# Residue replacements in a minibinder against a bacterial MerR-type protein

The starting design is a helical minibinder of 92 residues, modelled against a bacterial protein containing a MerR-type helix-turn-helix domain.

Target sequence: MHVQNYTPGEILEKVGKGLNRDKLAYFVREGYLQPQKVQRGGQVYKYYLESDLWILDRAMMYMEKYQTRPRAAFERARQEFQQTELKLE

Starting binder sequence: SSARVRREIRRLRREIRELIRAFRELLETPELRRQPPVVQFIARMFYREAQELEEAAGTVEPTEEAVREIRENLDYLRRKLRRLRELAREAQ

The binder meets the target with its third and fourth helices. On helix 3, P37, V38, F41 and I42 cover a largely nonpolar patch formed by target W54, F81 and T84. Further along, binder M45 rests against target E50, with which binder R48 forms a salt bridge. On helix 4, K80, R83 and L84 gather around the target's last residues, L88 and E89.

All structures and effects on binding described here are computed, reflecting how a predicted interface is judged and not any measurement. Each trial makes replacements in the best design so far, called the reference.

## Trial 1: V38I/R48Q

Binder V38 sits against target W54, F81 and T84, while R48 pairs with target E50. With both replaced, the design ranks far worse than the starting reference and is set aside.

I38 keeps the same neighbours, but Q48 only grazes E50. Losing the charge pair is a plausible cause, although crowding by the larger isoleucine cannot be excluded.

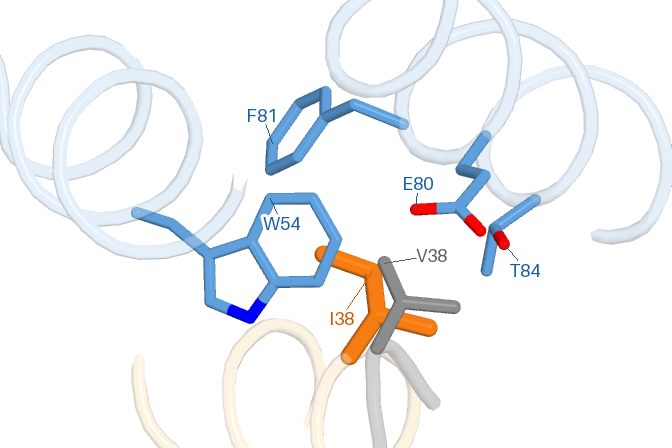
V38I beside target W54, E80, F81 and T84, with the old side chain gray, the new one orange and target residues blue. Each close-up shows one of several predicted models, with close polar atoms joined by dashes; the text follows the consensus of the predictions, so the two can differ.

## Trial 2: E52N

E52, on binder helix 3, lightly brushes H2 and Q4 in the target's N-terminal loop. Predicted affinity increases with asparagine here, and this design becomes the reference.

N52 makes a hydrogen bond to target Q4, and binder F41 gains contact with target L53. A shorter, neutral amide, able to both donate and accept hydrogen bonds, probably suits this loop better than a carboxylate.

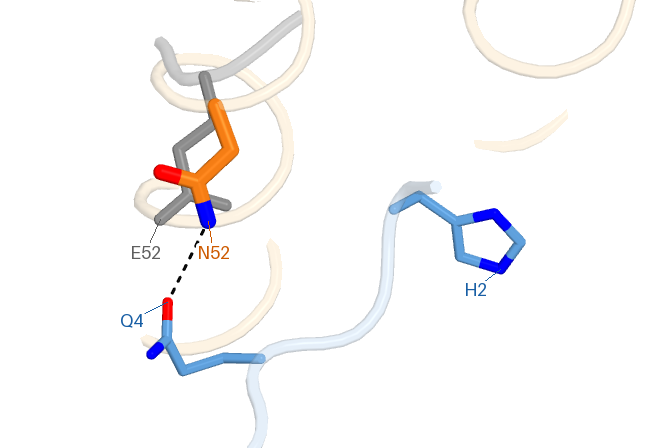
E52N with target H2 and Q4.

## Trial 3: F46Y/L53M

Both positions lie on binder helix 3, where F46 just reaches target L88 and L53 has no consistent target partner. The pair ranks better, so both replacements join E52N in the reference.

Y46 remains at the fringe of L88. M53 now lies against target H2, and N52 hydrogen-bonds to that histidine's backbone. Flexible methionine may help settle the target's N-terminus, but its contribution cannot be separated from the tyrosine's.

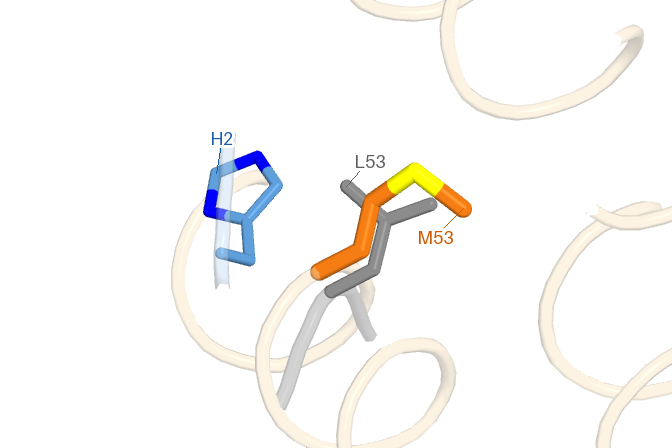
L53M with target H2.

## Trial 4: R48L

Leucine replaces binder R48, the salt-bridge partner of target E50. Predicted affinity decreases sharply, and arginine stays.

L48 hardly reaches E50, and other contacts loosen, including binder P37 with target W54 and binder F41 with target L53. Neither glutamine nor leucine offers a positive charge, so trials 1 and 4 both suggest that the salt bridge helps hold helix 3 in place.

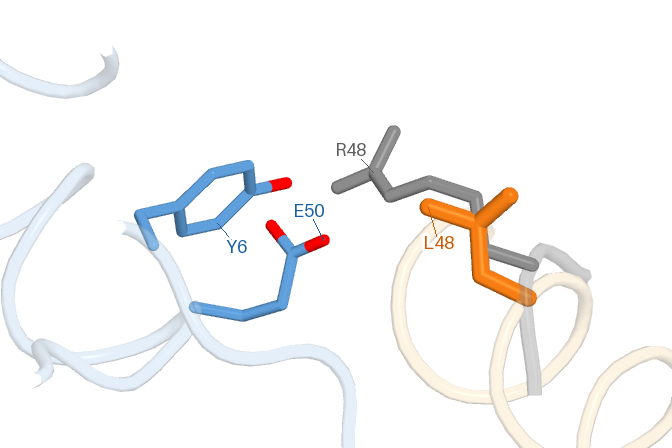
R48L with target Y6 and E50.

## Trial 5: Q51R

Binder Q51 lies on helix 3 without any lasting contact with the target. The arginine variant ranks about the same, leaving the reference unchanged.

R51 finds no partner either. Added charge apparently does little where it has nothing to pair with.

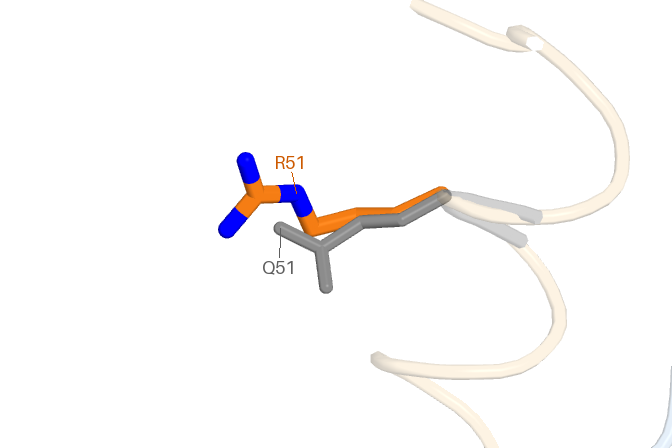
Q51R, with no target residue close enough to be drawn.

## Trial 6: I42L

Binder I42, which rests on target F81 and T84, is exchanged for its isomer leucine. The design ranks far worse and is dropped.

L42 touches both residues and also target L88. However, binder P37, F41 and M45 lose their respective contacts with target W54, L53 and F81. Leucine branches further from the backbone than isoleucine, and that difference in shape may shift the helix across the patch.

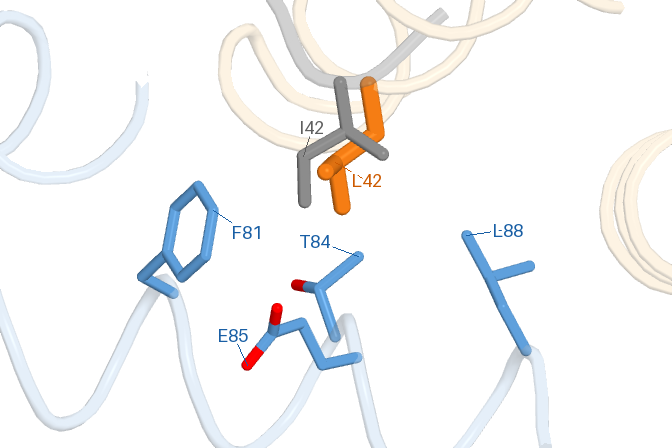
I42L among target F81, T84, E85 and L88.

## Trial 7: P37W/N52H

Binder P37 lies against target W54 and R58, while N52 touches target H2 and hydrogen-bonds to its backbone. Together these replacements bring a large decrease in predicted affinity, and neither is kept.

Despite its size, W37 only skims W54. H52 still touches H2 but hydrogen-bonds to target Q4 instead, and binder M53 loses H2. Tryptophan may not fit where compact proline did, though either replacement could be responsible.

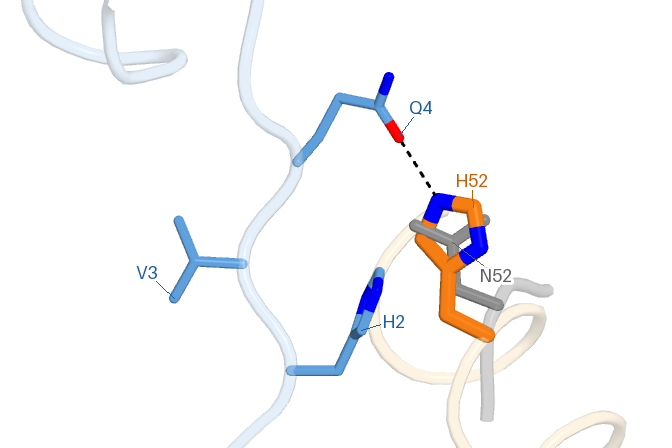
N52H with target H2, V3 and Q4.

## Trial 8: F41L

The ring of binder F41 contacts target E50, L53, W54 and F81. With leucine in its place the design ranks far worse, so the reference retains phenylalanine.

L41 keeps E50 and W54 but no longer reaches L53 or F81. New contacts elsewhere, including a salt bridge from binder K80 to target E89, do not compensate. A broad aromatic ring seems necessary to span this site.

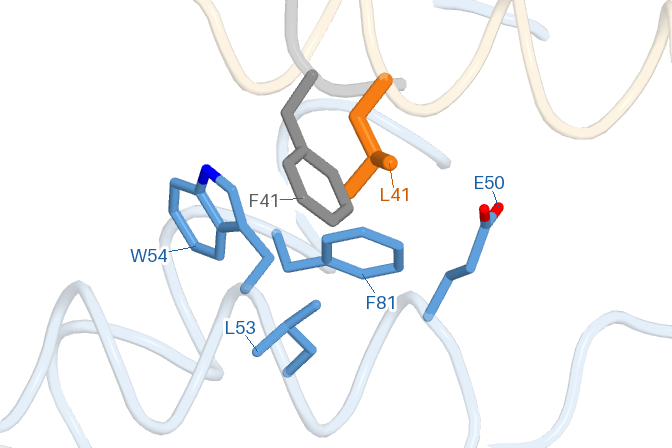
F41L among target E50, L53, W54 and F81.

## Trial 9: L84A

On binder helix 4, L84 leans against target L88. Trimming it to alanine decreases predicted affinity, and the replacement is discarded.

A84 makes only marginal contact with L88, although binder I42 now reaches that residue. The loss probably reflects the nonpolar surface that the two leucines buried together.

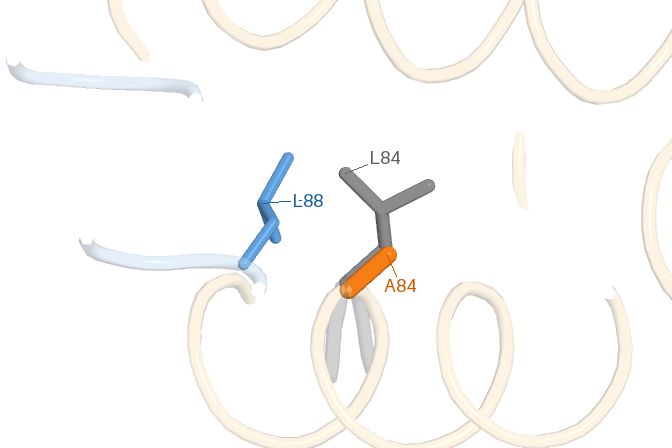
L84A with target L88.

## Trial 10: V39F/N52S

Binder V39 is at the edge of target T84, and N52 holds the backbone of target H2. This combination ranks worse and is not carried forward.

F39 makes fuller contact with T84, but S52 loses the hydrogen bond and merely brushes target Q4. Binder M53 also leaves H2. Serine may be too short to hold the loop, although the phenylalanine could share in the decline.

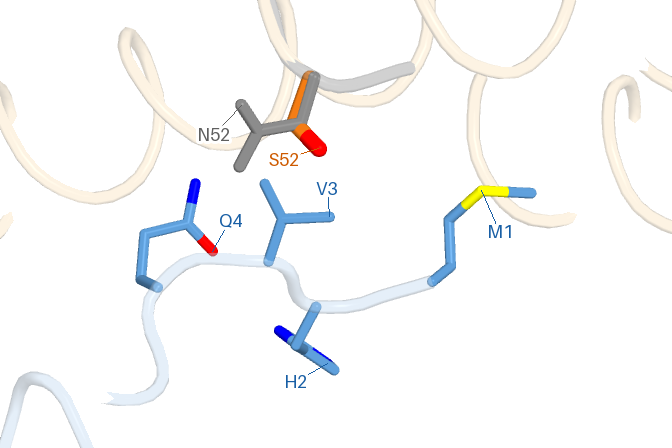
N52S with target M1, H2, V3 and Q4.

## Trial 11: R83E/L84F

Binder R83 hydrogen-bonds to the backbone of target K87 and E89, and both R83 and L84 touch target L88. The double replacement ranks far worse and is rejected.

The binder can no longer be placed reliably, so its new contacts are unknown. Glutamate cannot donate hydrogen bonds as arginine does and might be repelled by the target's acidic end, while phenylalanine might crowd L88.

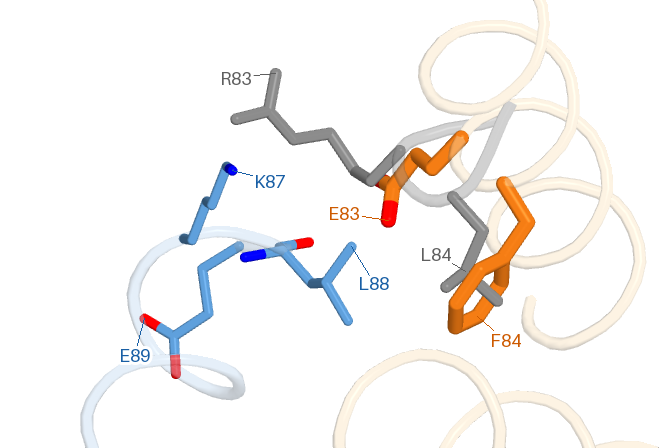
R83E/L84F with target K87, L88 and E89.

## Trial 12: Y46L

Binder Y46 has only a glancing contact with target L88. Predicted affinity decreases greatly with leucine here, and tyrosine remains.

L46 has no stable target contact, while binder P37 loses target W54 and F41 loses target L53. The small direct contact does not explain so large an effect. The aromatic ring may support neighbouring side chains or the binder's own fold.

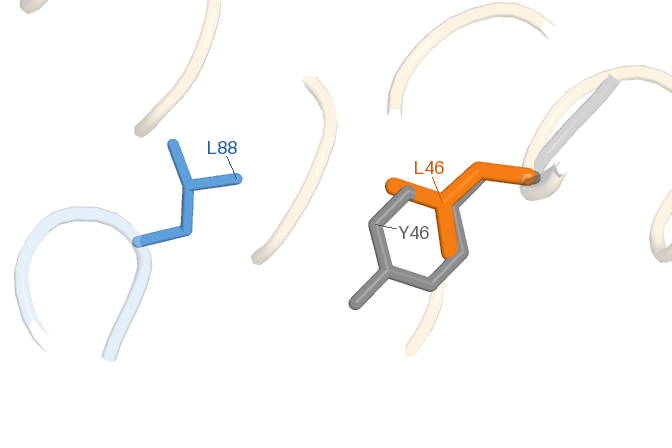
Y46L with target L88.

## Trial 13: I42A

Alanine reduces binder I42, the neighbour of target F81 and T84, to a methyl group. The result ranks far worse, and the reference stands.

No dependable binding arrangement emerges. Alanine presumably leaves a gap in the nonpolar interface. Taken with I42L, this suggests that both volume and shape matter here.

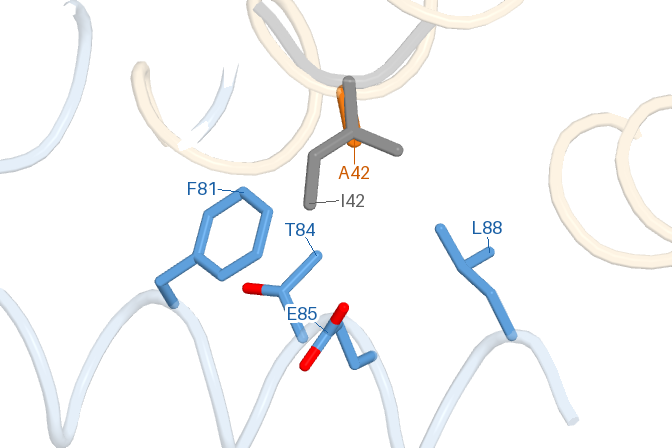
I42A among target F81, T84, E85 and L88.

## Trial 14: I42F/A56Y

Aromatic rings replace binder I42, beside target F81 and T84, and A56, which just grazes target H2. A large decrease in predicted affinity follows, so both are left behind.

F42 extends its reach to target E85 and L88, while Y56 finds no regular partner. As with I42L, binder P37 and F41 lose target W54 and L53. The resemblance points to a poor fit at position 42, without ruling out an effect of Y56.

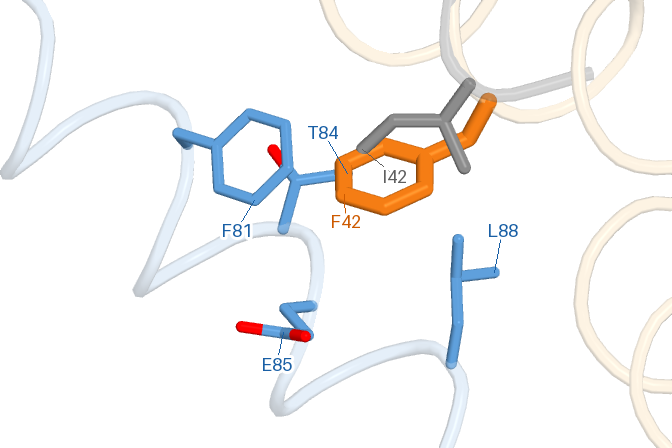
I42F among target F81, T84, E85 and L88.

## Trial 15: Y46D/N52Q

Binder Y46 borders target L88, and N52 hydrogen-bonds to the backbone of target H2. This pair ranks far worse than the reference and is not adopted.

The prediction gives no trustworthy placement of the binder. Aspartate removes the ring, as Y46L did, and adds charge beside a nonpolar residue. Glutamine keeps the amide but on a longer side chain, so its geometry may also contribute.

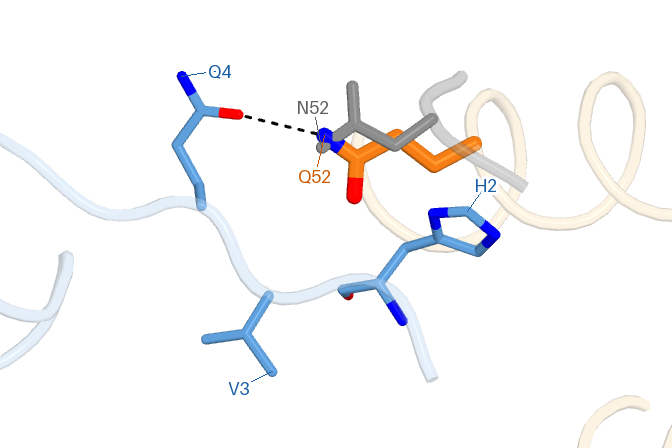
N52Q with target H2, V3 and Q4.

## Trial 16: V39Q/M45K

Binder V39 lightly touches target T84, while M45 lies against target E50 and F81. Predicted affinity decreases, and the reference keeps both residues.

Q39 sits more fully against T84. K45 stays beside E50 without forming a salt bridge and loses F81. Methionine probably suits the aromatic neighbour better than a charged chain does, though the two replacements are not tested separately.

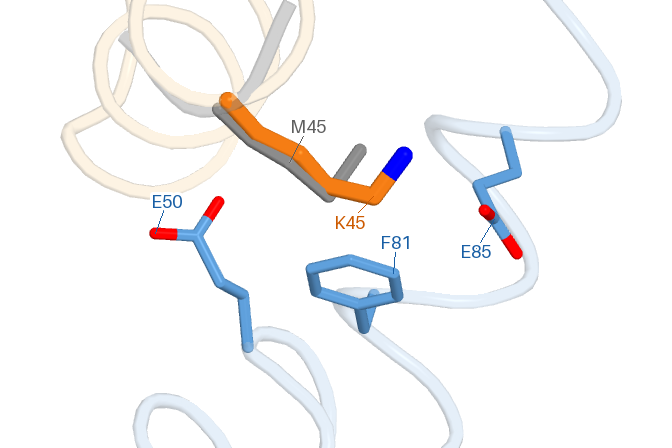
M45K with target E50, F81 and E85.

## Trial 17: L87M

On binder helix 4, L87 makes faint contact with target K87 and L88. Methionine leaves predicted affinity essentially unchanged and is not retained.

M87 lies more closely against both residues, but binder R83 loses its hydrogen bond to the backbone of target K87. The gain and loss may cancel.

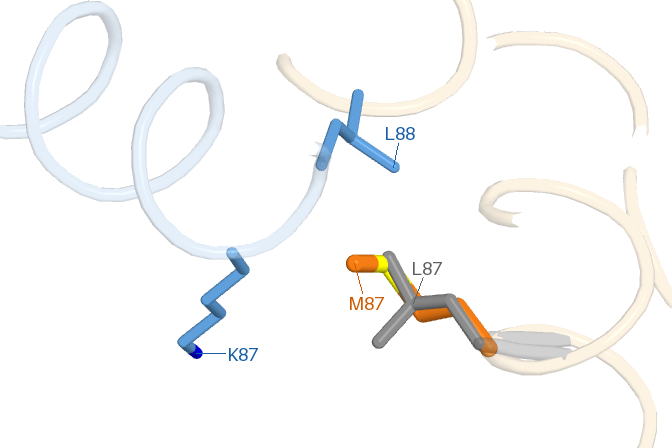
L87M with target K87 and L88.

## Trial 18: V38W/F41L

Binder V38 contacts target W54, F81 and T84, and F41 contacts target E50, L53, W54 and F81. Replacing both gives a design that ranks far worse, so the reference holds.

The position of the binder becomes too uncertain to assign contacts. F41L alone already causes a large predicted loss. Tryptophan evidently fails to make up for it and may be too bulky for valine's space.

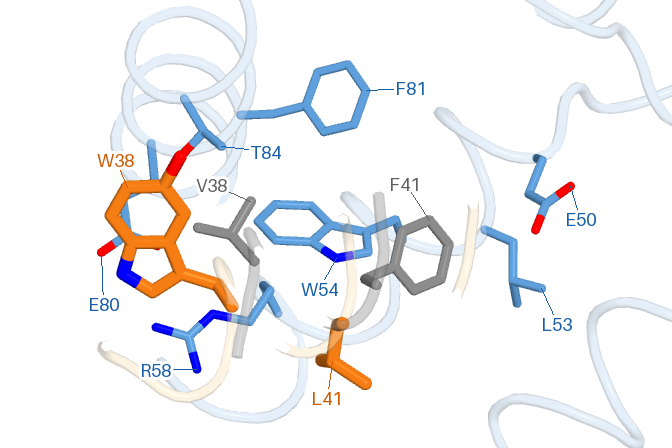
V38W/F41L with target E50, L53, W54, R58, E80, F81 and T84.

## The final design

The best design is the reference from trial 3, carrying F46Y/E52N/L53M. It ranks far better than the start, and its interface is predicted with confidence.

Final binder sequence: SSARVRREIRRLRREIRELIRAFRELLETPELRRQPPVVQFIARMYYREAQNMEEAAGTVEPTEEAVREIRENLDYLRRKLRRLRELAREAQ

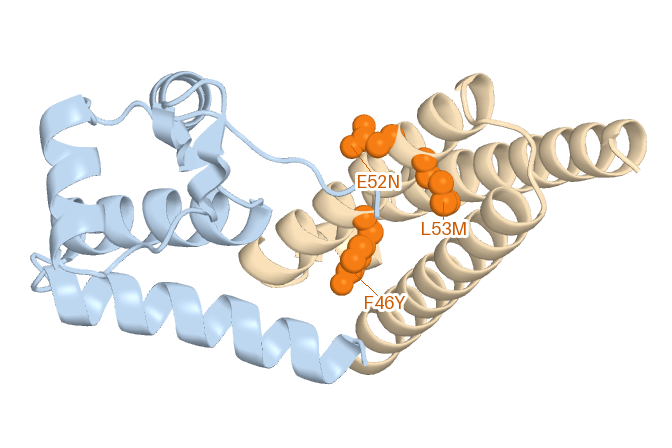
The final complex, with the target pale blue, the binder pale orange and side chains that differ from the start shown as orange spheres.

## What this target wants from a binder

The predictions favor a close nonpolar fit over target L53, W54, F81 and T84. Binder position 41 calls for an aromatic ring, and position 42 for isoleucine over leucine or alanine. Compact P37 and V38 and flexible M45 complete this surface, although their replacements are tested only in pairs. An aromatic residue is also favored at binder position 46, despite its slight direct contact.

Around this core, the predictions favor arginine at binder position 48 to pair with target E50. At the target's N-terminus, they favor asparagine at binder position 52 for hydrogen bonding, accompanied by E49 and M53 against target H2. At the C-terminus, binder L84 covers target L88, while K80 and R83 hydrogen-bond to the target backbone.

The changes to avoid are those that remove the salt bridge, shrink the nonpolar anchors, or add bulk to the closely fitted core. Extra contact at one residue is no guarantee of higher predicted affinity, particularly when its neighbours lose their own.